One glutamate stands out in this target's binding site: it lies on a strand, and two arginines of the starting binder reach it at once. The target is a bacterial VOC domain-containing protein, and the binder is a small helical protein of 94 residues.

Target sequence: MTIEAVGATSISVSNLDQAIDFYTRLLGFEEYRERLHIRGPAIEKIFGIPTAEGDVAFVRLGGFDLELFAFEAPDGFKKNPLRFTDTGGFSMSLRSGSFDDEYRRLKREGVSFKSEPVEYEGRIKVAVMCDPDGNCMQLTSWPAEEA

Starting design: GPPPTPAARELDRFARAVYRDLRALVEREVARGLSASDIRRQVFRLRTEASGELQRLARRAGPEARPVLKGYYRRLEEIRAELRARRREERARQ

A model of the two together, with the target as the first chain:
Amino acid sequence: MTIEAVGATSISVSNLDQAIDFYTRLLGFEEYRERLHIRGPAIEKIFGIPTAEGDVAFVRLGGFDLELFAFEAPDGFKKNPLRFTDTGGFSMSLRSGSFDDEYRRLKREGVSFKSEPVEYEGRIKVAVMCDPDGNCMQLTSWPAEEA
Amino acid sequence: GPPPTPAARELDRFARAVYRDLRALVEREVARGLSASDIRRQVFRLRTEASGELQRLARRAGPEARPVLKGYYRRLEEIRAELRARRREERARQ
């Protein structure tokens, strides 16, 4: 018996409603199962954290499943302090065939971008954006554009 | 600026109604002596029930949803902070 697949990726967020809005309305993910409120001895044992309690939402885009965890206990969730160069970060790369339109739309909606778009090696446009908690990801063109 | 469109005003009215319902729920259950954890579960249920309509109204409002939703998330955080303080008090008594 072996590990068969990656089932989903999980990230912690500070406000579940805000995170759901970001990933669904703004980025086009869709919720694919009922949300959960998690608490109790089993949850504390699973995470190895006493008092662990929170809400979970389940969103997906194109075959990529993302679990959004908003813990209410224990206290102390902060915005993600990691720069892309810091160890321990985890980031996804999102593709769009309408990159310029999506960049303008997301910027108008107030999404935080690290820079204006950059054309890398004359082929791919890239802009790094972050969710409301500072979890950053790359918006990239698809298909690759010629210079 | 102001909620300048009918869609943004409708979103704002709905969001404020949800907050009012959440506030009433928390106040009632605190008065009944429920734990912060039990109250959180009820808050979760009510927030989840309201989520579909909130998302629909936000889509109709487009970019004008942004300032309205920001206010709503701030009000939710007030409730969350209140329940965190209550939990700290409960733990201090153990």

That glutamate is the target's Glu72. Near it in the site are more acidic residues, Asp17, Glu53, Asp55 and Asp75, along with the basic Arg35 and Arg39 and the less polar Leu36 and His37. The binder meets them with its second and third helices. Every structure and every binding outcome here is calculated by a model; none is a laboratory measurement.

Each mutant is built on the running best, which is the starting design at first. A mutant predicted to bind better becomes the new running best; otherwise its mutations are dropped.

## Arg80 to Lys

Does the Arg80 to Lys mutant bind the target less well than the running best, by prediction? Arg80, on the binder's third helix, forms a salt bridge with the target's Glu72, lies against it, and hydrogen-bonds to the backbone of Ser14.

Result: Yes, less well, according to the model. Lys80 holds no steady contact with the target. Elsewhere, the binder's Arg40 gains salt bridges with Asp55 and Glu72, but Ser37 and Asp38 lose contacts with Arg39. The charge is unchanged, so arginine's greater capacity for hydrogen bonding may be what this design misses.

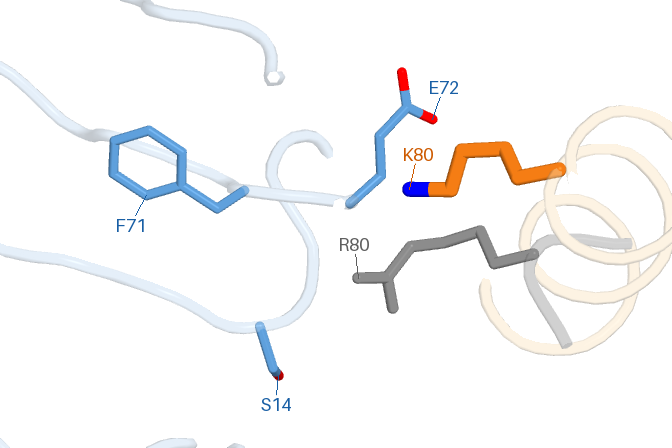
Close-up of Arg80 to Lys, with the old side chain gray, the new one orange, and the target's Ser14, Phe71 and Glu72 blue. The close-ups each come from a single predicted structure, whose polar contacts are dashed; only those that persist from model to model count as bonds in the text.

## Ala58 to Gln, Leu69 to Tyr, Arg80 to Lys, Arg88 to His

If it isn't too much trouble, could you let me know whether these four mutations together are likely to hurt the interaction with the target? Ala58 rests against the target's Arg25, and Leu69 lightly brushes Asp21 and Arg25. Arg80 holds Glu72 and Ser14, while Arg88 pairs with Asp75 in a salt bridge.

Result: Yes, they likely hurt it, and by a large margin. The model cannot place this mutant on the target with confidence, so there are no new contacts to read. The four mutations came together, and the drop cannot be divided among them.

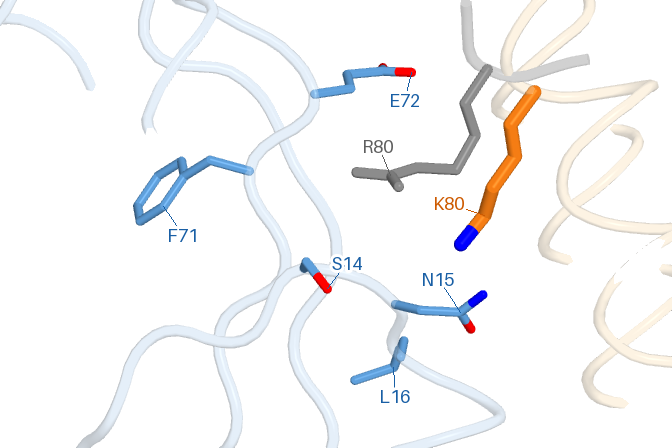
Close-up of Arg80 to Lys in this mutant, with the target's Ser14, Asn15, Leu16, Phe71 and Glu72.

## Ser37 to His, Ser51 to Glu, Arg80 to Tyr, Arg87 to Gln

Would this mutant be predicted to bind the target weaker than the running best, or stronger? Ser37 hydrogen-bonds to the target's Arg39 through its backbone, and its side chain bonds to Arg39 and Glu53. Ser51 hydrogen-bonds to Arg35, Arg80 holds Glu72 and Ser14, and Arg87 lies against Ala73.

Result: Weaker, most likely, and far weaker. Again the model finds no binding position it trusts. Two positive charges are gone from a binder facing an acidic site, which may contribute, but no single mutation can be blamed.

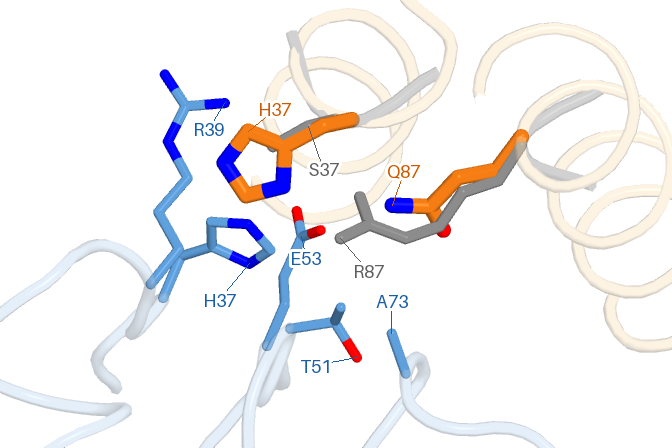
Close-up of Ser37 to His and Arg87 to Gln, the mutant laid onto the earlier design's pose, with the target's His37, Arg39, Thr51, Glu53 and Ala73.

## Arg40 to Gln, Arg41 to Gln, Phe44 to Tyr, Tyr73 to Arg

Would these four mutations make the binder better, as the model sees it? On the second helix, Arg40 has a salt bridge with the target's Glu53 and leans on Glu72. Arg41 touches His37 and Arg39, although it shares a positive charge with Arg39. Phe44 covers Arg35, Leu36, His37 and Asp55. On the third helix, Tyr73 sits against Asp17 and Gln18.

Result: Probably not; it looks much worse. The predicted placement is too uncertain to give new contacts, and the contacts cannot say which of the four does the damage.

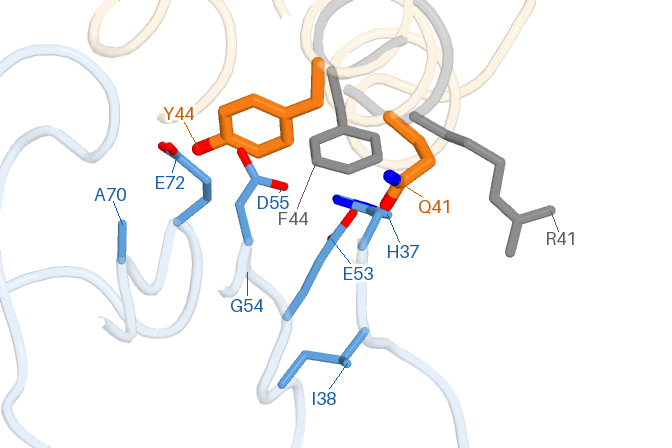
Close-up of Phe44 to Tyr and Arg41 to Gln, the mutant laid onto the earlier design's pose, with the target's His37, Ile38, Glu53, Gly54, Asp55, Ala70 and Glu72.

## Phe44 to Met

Does Phe44 to Met reduce the binder's predicted affinity for the target? In the running best, still the starting design, Phe44 lies against the target's Arg35, Leu36, His37 and Asp55.

Result: Yes, it is predicted to reduce it. Met44 keeps Arg35 and Asp55 but loses Leu36 and His37. Arg40 picks up contacts with His37 and Asp55, while Ser37 loses its hydrogen bonds to Arg39 and Glu53. Methionine is nonpolar too, so the missing aromatic ring is a plausible reason.

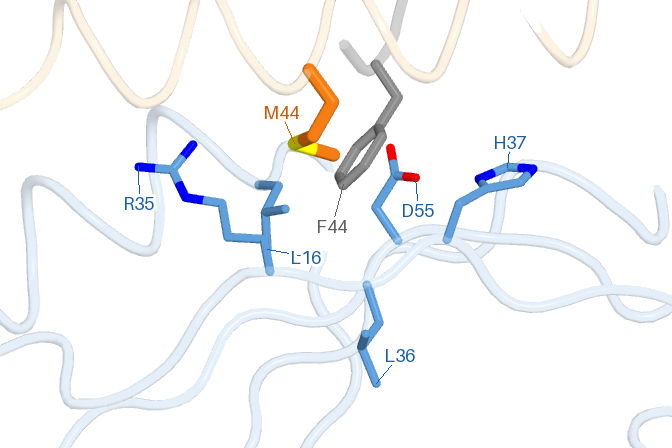
Close-up of Phe44 to Met, with the target's Leu16, Arg35, Leu36, His37 and Asp55.

## Arg40 to Gln

Would ordering Arg40 to Gln give me a better binder than I have now, if the model is to be believed? Arg40 has a salt bridge with the target's Glu53 and lies along Glu72.

Result: Yes, a better binder is predicted, and the mutation is carried forward. Gln40 gives up the salt bridge, stays against Glu72 and adds a hydrogen bond to it. Other arginines still face the acidic residues, so a neutral polar side chain may be enough here.

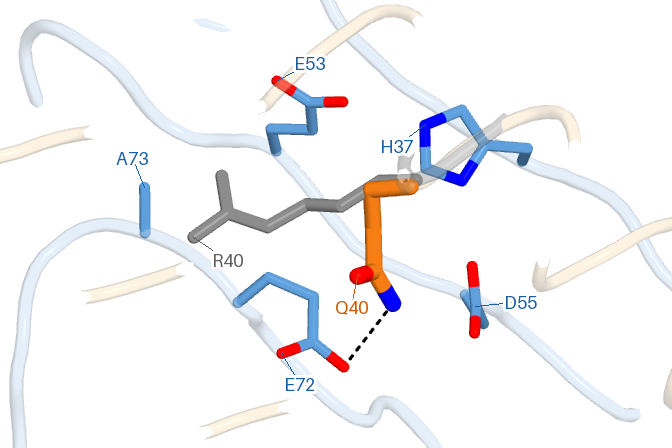
Close-up of Arg40 to Gln, with the target's His37, Glu53, Asp55, Glu72 and Ala73.

## Arg66 to Thr

Does the Arg66 to Thr mutant bind the target less well than the running best, by prediction? Arg66, on the third helix, lies against the target's Glu109 and Gly110 without a salt bridge.

Result: No, it is predicted to bind better, and Thr66 joins Gln40 in the running best. The threonine side chain hydrogen-bonds to Glu109, including its backbone. A short polar side chain probably suits this spot better than a long charged one that was only resting there.

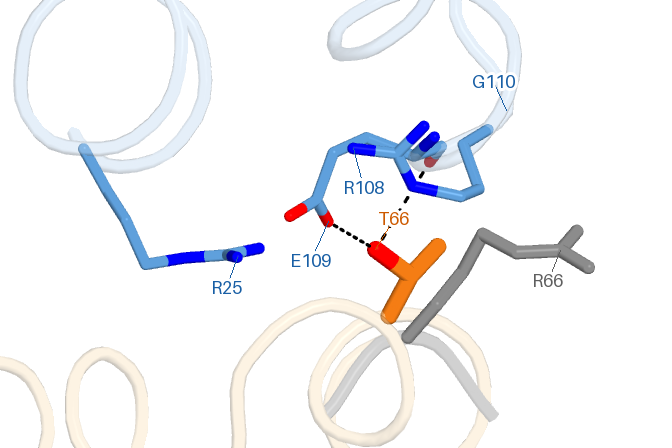
Close-up of Arg66 to Thr, with the target's Arg25, Arg108, Glu109 and Gly110.

## Arg87 to Lys

Could you kindly let me know whether Arg87 to Lys is likely to hurt the interaction with the target? In the running best, Arg87 has a salt bridge with the target's Glu53 and rests against Ala73.

Result: Yes, it likely hurts it. Lys87 keeps both contacts, so they do not explain the decline. The visible loss is at Gln40, which no longer touches His37 or hydrogen-bonds to Glu72; that may be part of the cause.

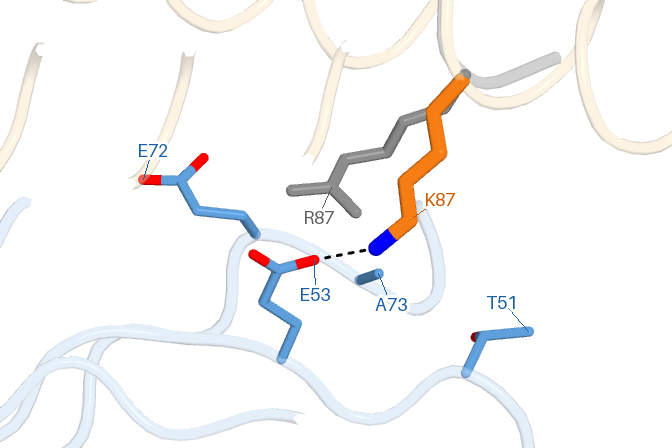
Close-up of Arg87 to Lys, with the target's Thr51, Glu53, Glu72 and Ala73.

## Arg91 to Asn

Would the Arg91 to Asn mutant be predicted to bind the target weaker than the running best, or stronger? Arg91, further along the third helix, touches only the target's Thr51.

Result: Probably neither; roughly equal, so the mutation is not kept. Asn91 makes no lasting contact with the target, while the binder's Glu77 gains a salt bridge with the target's Lys78. That gain may offset the small loss.

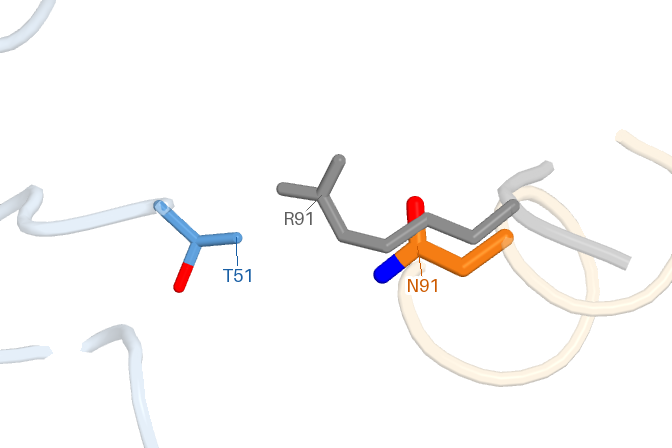
Close-up of Arg91 to Asn, with the target's Thr51.

## Leu69 to Glu

Would Leu69 to Glu make the binder better in the model's view? Leu69, on the third helix, makes only slight contact with the target's Asp21 and Arg25.

Result: Probably not; it looks far worse, and the model no longer settles on a trustworthy placement. Losing leucine's nonpolar bulk may matter, but contacts this light do not explain so large a drop.

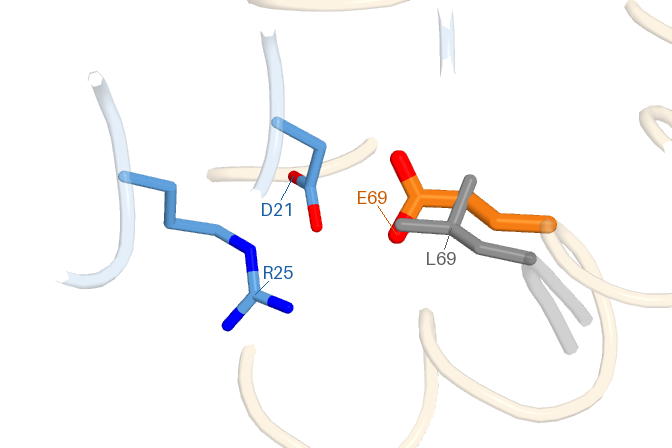
Close-up of Leu69 to Glu, with the target's Asp21 and Arg25.

## Pro4 to Ser, Tyr73 to Trp, Arg80 to Lys, Glu82 to Ala

Does this set of four mutations reduce the binder's predicted affinity for the target? Pro4 and Glu82 have no steady contact with the target. Tyr73 lies against Asp17 and Gln18, and Arg80 holds Glu72 and the backbone of Ser14.

Result: No, it is predicted to raise it, and all four mutations are carried forward. Trp73 keeps Asp17 and Gln18 and adds Asp21. Lys80 loses Ser14 but here keeps its salt bridge with Glu72. Thr66 gains a hydrogen bond to Arg25, while Gln40 and Pro63 lose some contacts. Tryptophan's larger aromatic surface may help, though this mutant alone cannot show which mutation matters.

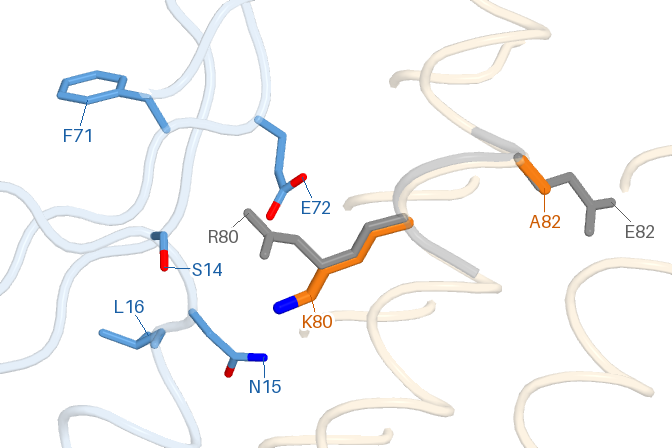
Close-up of Arg80 to Lys and Glu82 to Ala, with the target's Ser14, Asn15, Leu16, Phe71 and Glu72.

## Ser37 to Asp, Arg41 to Gln, Arg47 to Gln, Thr66 to Gly

Would ordering this mutant give me a better binder than I have now, going by the prediction? Ser37 hydrogen-bonds to the target's Arg39 and Glu53, and Arg41 touches His37. Arg47 forms salt bridges with Asp17 and Asp55, and Thr66 hydrogen-bonds to Arg25 and Glu109.

Result: No, a far worse binder is predicted, and the binder shifts on the target. Asp37 gains a salt bridge with Arg39, but Asp38 loses its own. Gln41 only grazes Glu34, Gln47 keeps just a hydrogen bond to Asp17, and Gly66 has no steady contact. Swapping charged Arg47 for a neutral residue may weaken the hold on the aspartates, but the four effects cannot be separated.

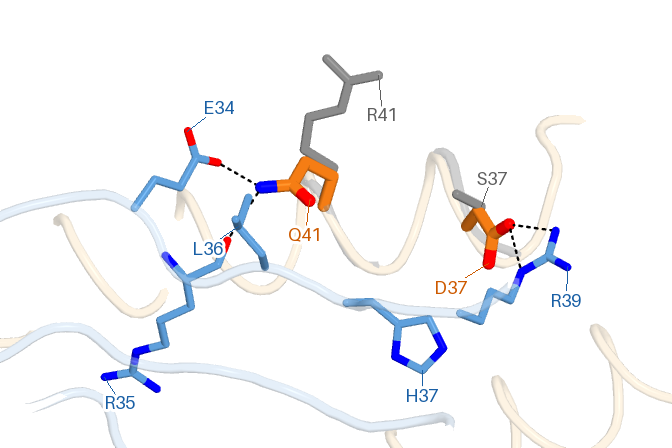
Close-up of Ser37 to Asp and Arg41 to Gln, the old binder laid onto the new pose, with the target's Glu34, Arg35, Leu36, His37 and Arg39.

## Trp73 to Tyr

Does the Trp73 to Tyr mutant bind the target less well than the running best, by prediction? Trp73 lies against the target's Asp17, Gln18 and Asp21.

Result: Yes, less well, by the model's estimate. Tyr73 keeps Asp17 and Gln18 but loses Asp21, even as Thr66 gains a hydrogen bond to the backbone of Glu109. The smaller aromatic side chain probably covers less of the target. This single change supports tryptophan's share in the earlier four-mutation gain.

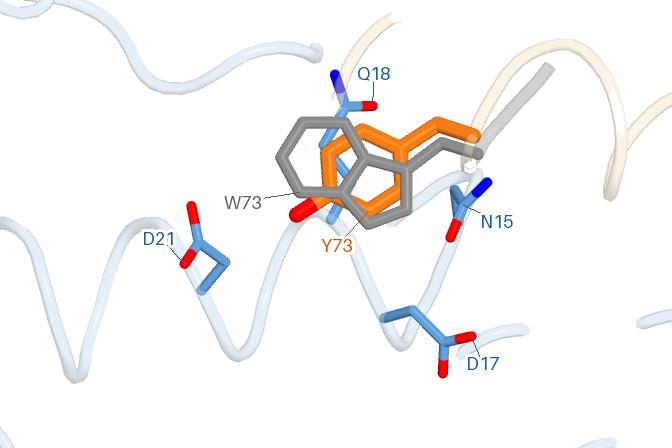
Close-up of Trp73 to Tyr, with the target's Asn15, Asp17, Gln18 and Asp21.

## Phe44 to Asn

Might I ask whether Phe44 to Asn is likely to hurt the interaction with the target? Phe44 still covers the target's Arg35, Leu36, His37 and Asp55.

Result: Yes, it likely hurts it, and badly. The binder shifts, and Asn44 touches only Arg35. Ser37 loses its backbone hydrogen bond to Arg39 and its bond to Glu53, and Asp38 loses its salt bridge with Arg39. A small polar side chain probably cannot replace the broad nonpolar ring.

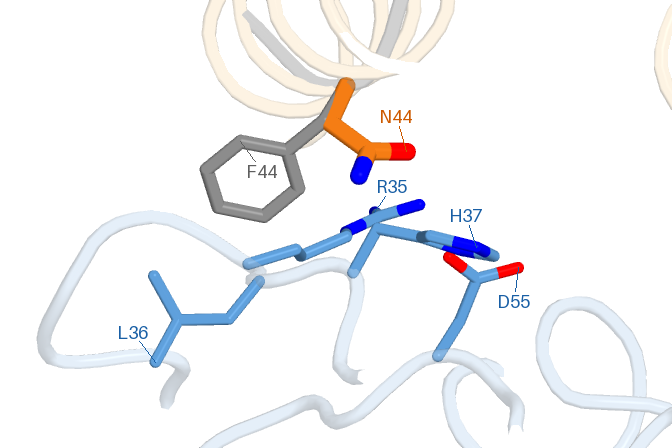
Close-up of Phe44 to Asn, the old binder laid onto the new pose, with the target's Arg35, Leu36, His37 and Asp55.

## Leu69 to Val

Would the Leu69 to Val mutant be predicted to bind the target weaker than the running best, or stronger? Leu69 still only skims the target's Asp21 and Arg25.

Result: Weaker, most likely, and by a large margin. Val69 keeps the same faint contacts, while the binder's Arg59 no longer rests against Arg25. Valine is nonpolar but smaller, so leucine's size may matter; the contacts do not account for the scale of the drop.

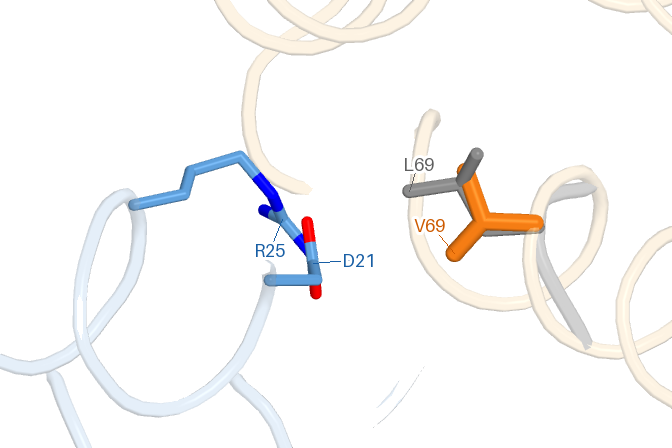
Close-up of Leu69 to Val, with the target's Asp21 and Arg25.

## The overall best

The overall best is the mutant that brought in Trp73. It carries Pro4 to Ser, Arg40 to Gln, Arg66 to Thr, Tyr73 to Trp, Arg80 to Lys and Glu82 to Ala, and is predicted to bind far better than the starting design.

Final design: GPPSTPAARELDRFARAVYRDLRALVEREVARGLSASDIQRQVFRLRTEASGELQRLARRAGPEATPVLKGYWRRLEEIKAALRARRREERARQ

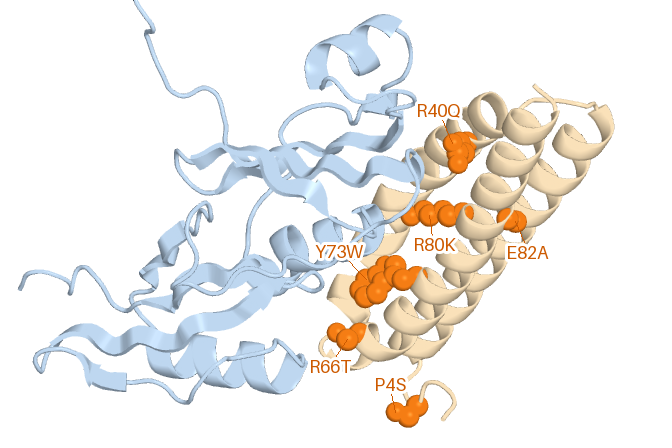
The whole final complex, with the target pale blue, the binder pale orange, and the side chains that differ from the start shown as orange spheres.

## What this target wants from a binder

The predictions favor a broad aromatic side chain at binder position 44, against Arg35, Leu36, His37 and Asp55; methionine is predicted to be worse there and asparagine far worse. They also favor tryptophan over tyrosine at 73, beside Asp17, Gln18 and Asp21.

The acidic residues call for positive charge, but not at every position. Arg47, Arg84, Arg87 and Arg88 serve them in the final design, and lysine at 87 is predicted to be worse. At 40, neutral glutamine is favored over arginine. At 80, lysine looks worse alone in the starting design yet sits within the best combination, so its value seems to depend on its surroundings.

Threonine is favored over arginine at 66, near Arg25 and Glu109. Ser37 and Asp38 engage Arg39, though Ser37 was changed only in groups and Asp38 never. Leucine at 69 is best left alone: glutamate and valine both look far worse, for reasons the contacts leave open. Position 91 seems tolerant, since asparagine is predicted to do about as well as arginine.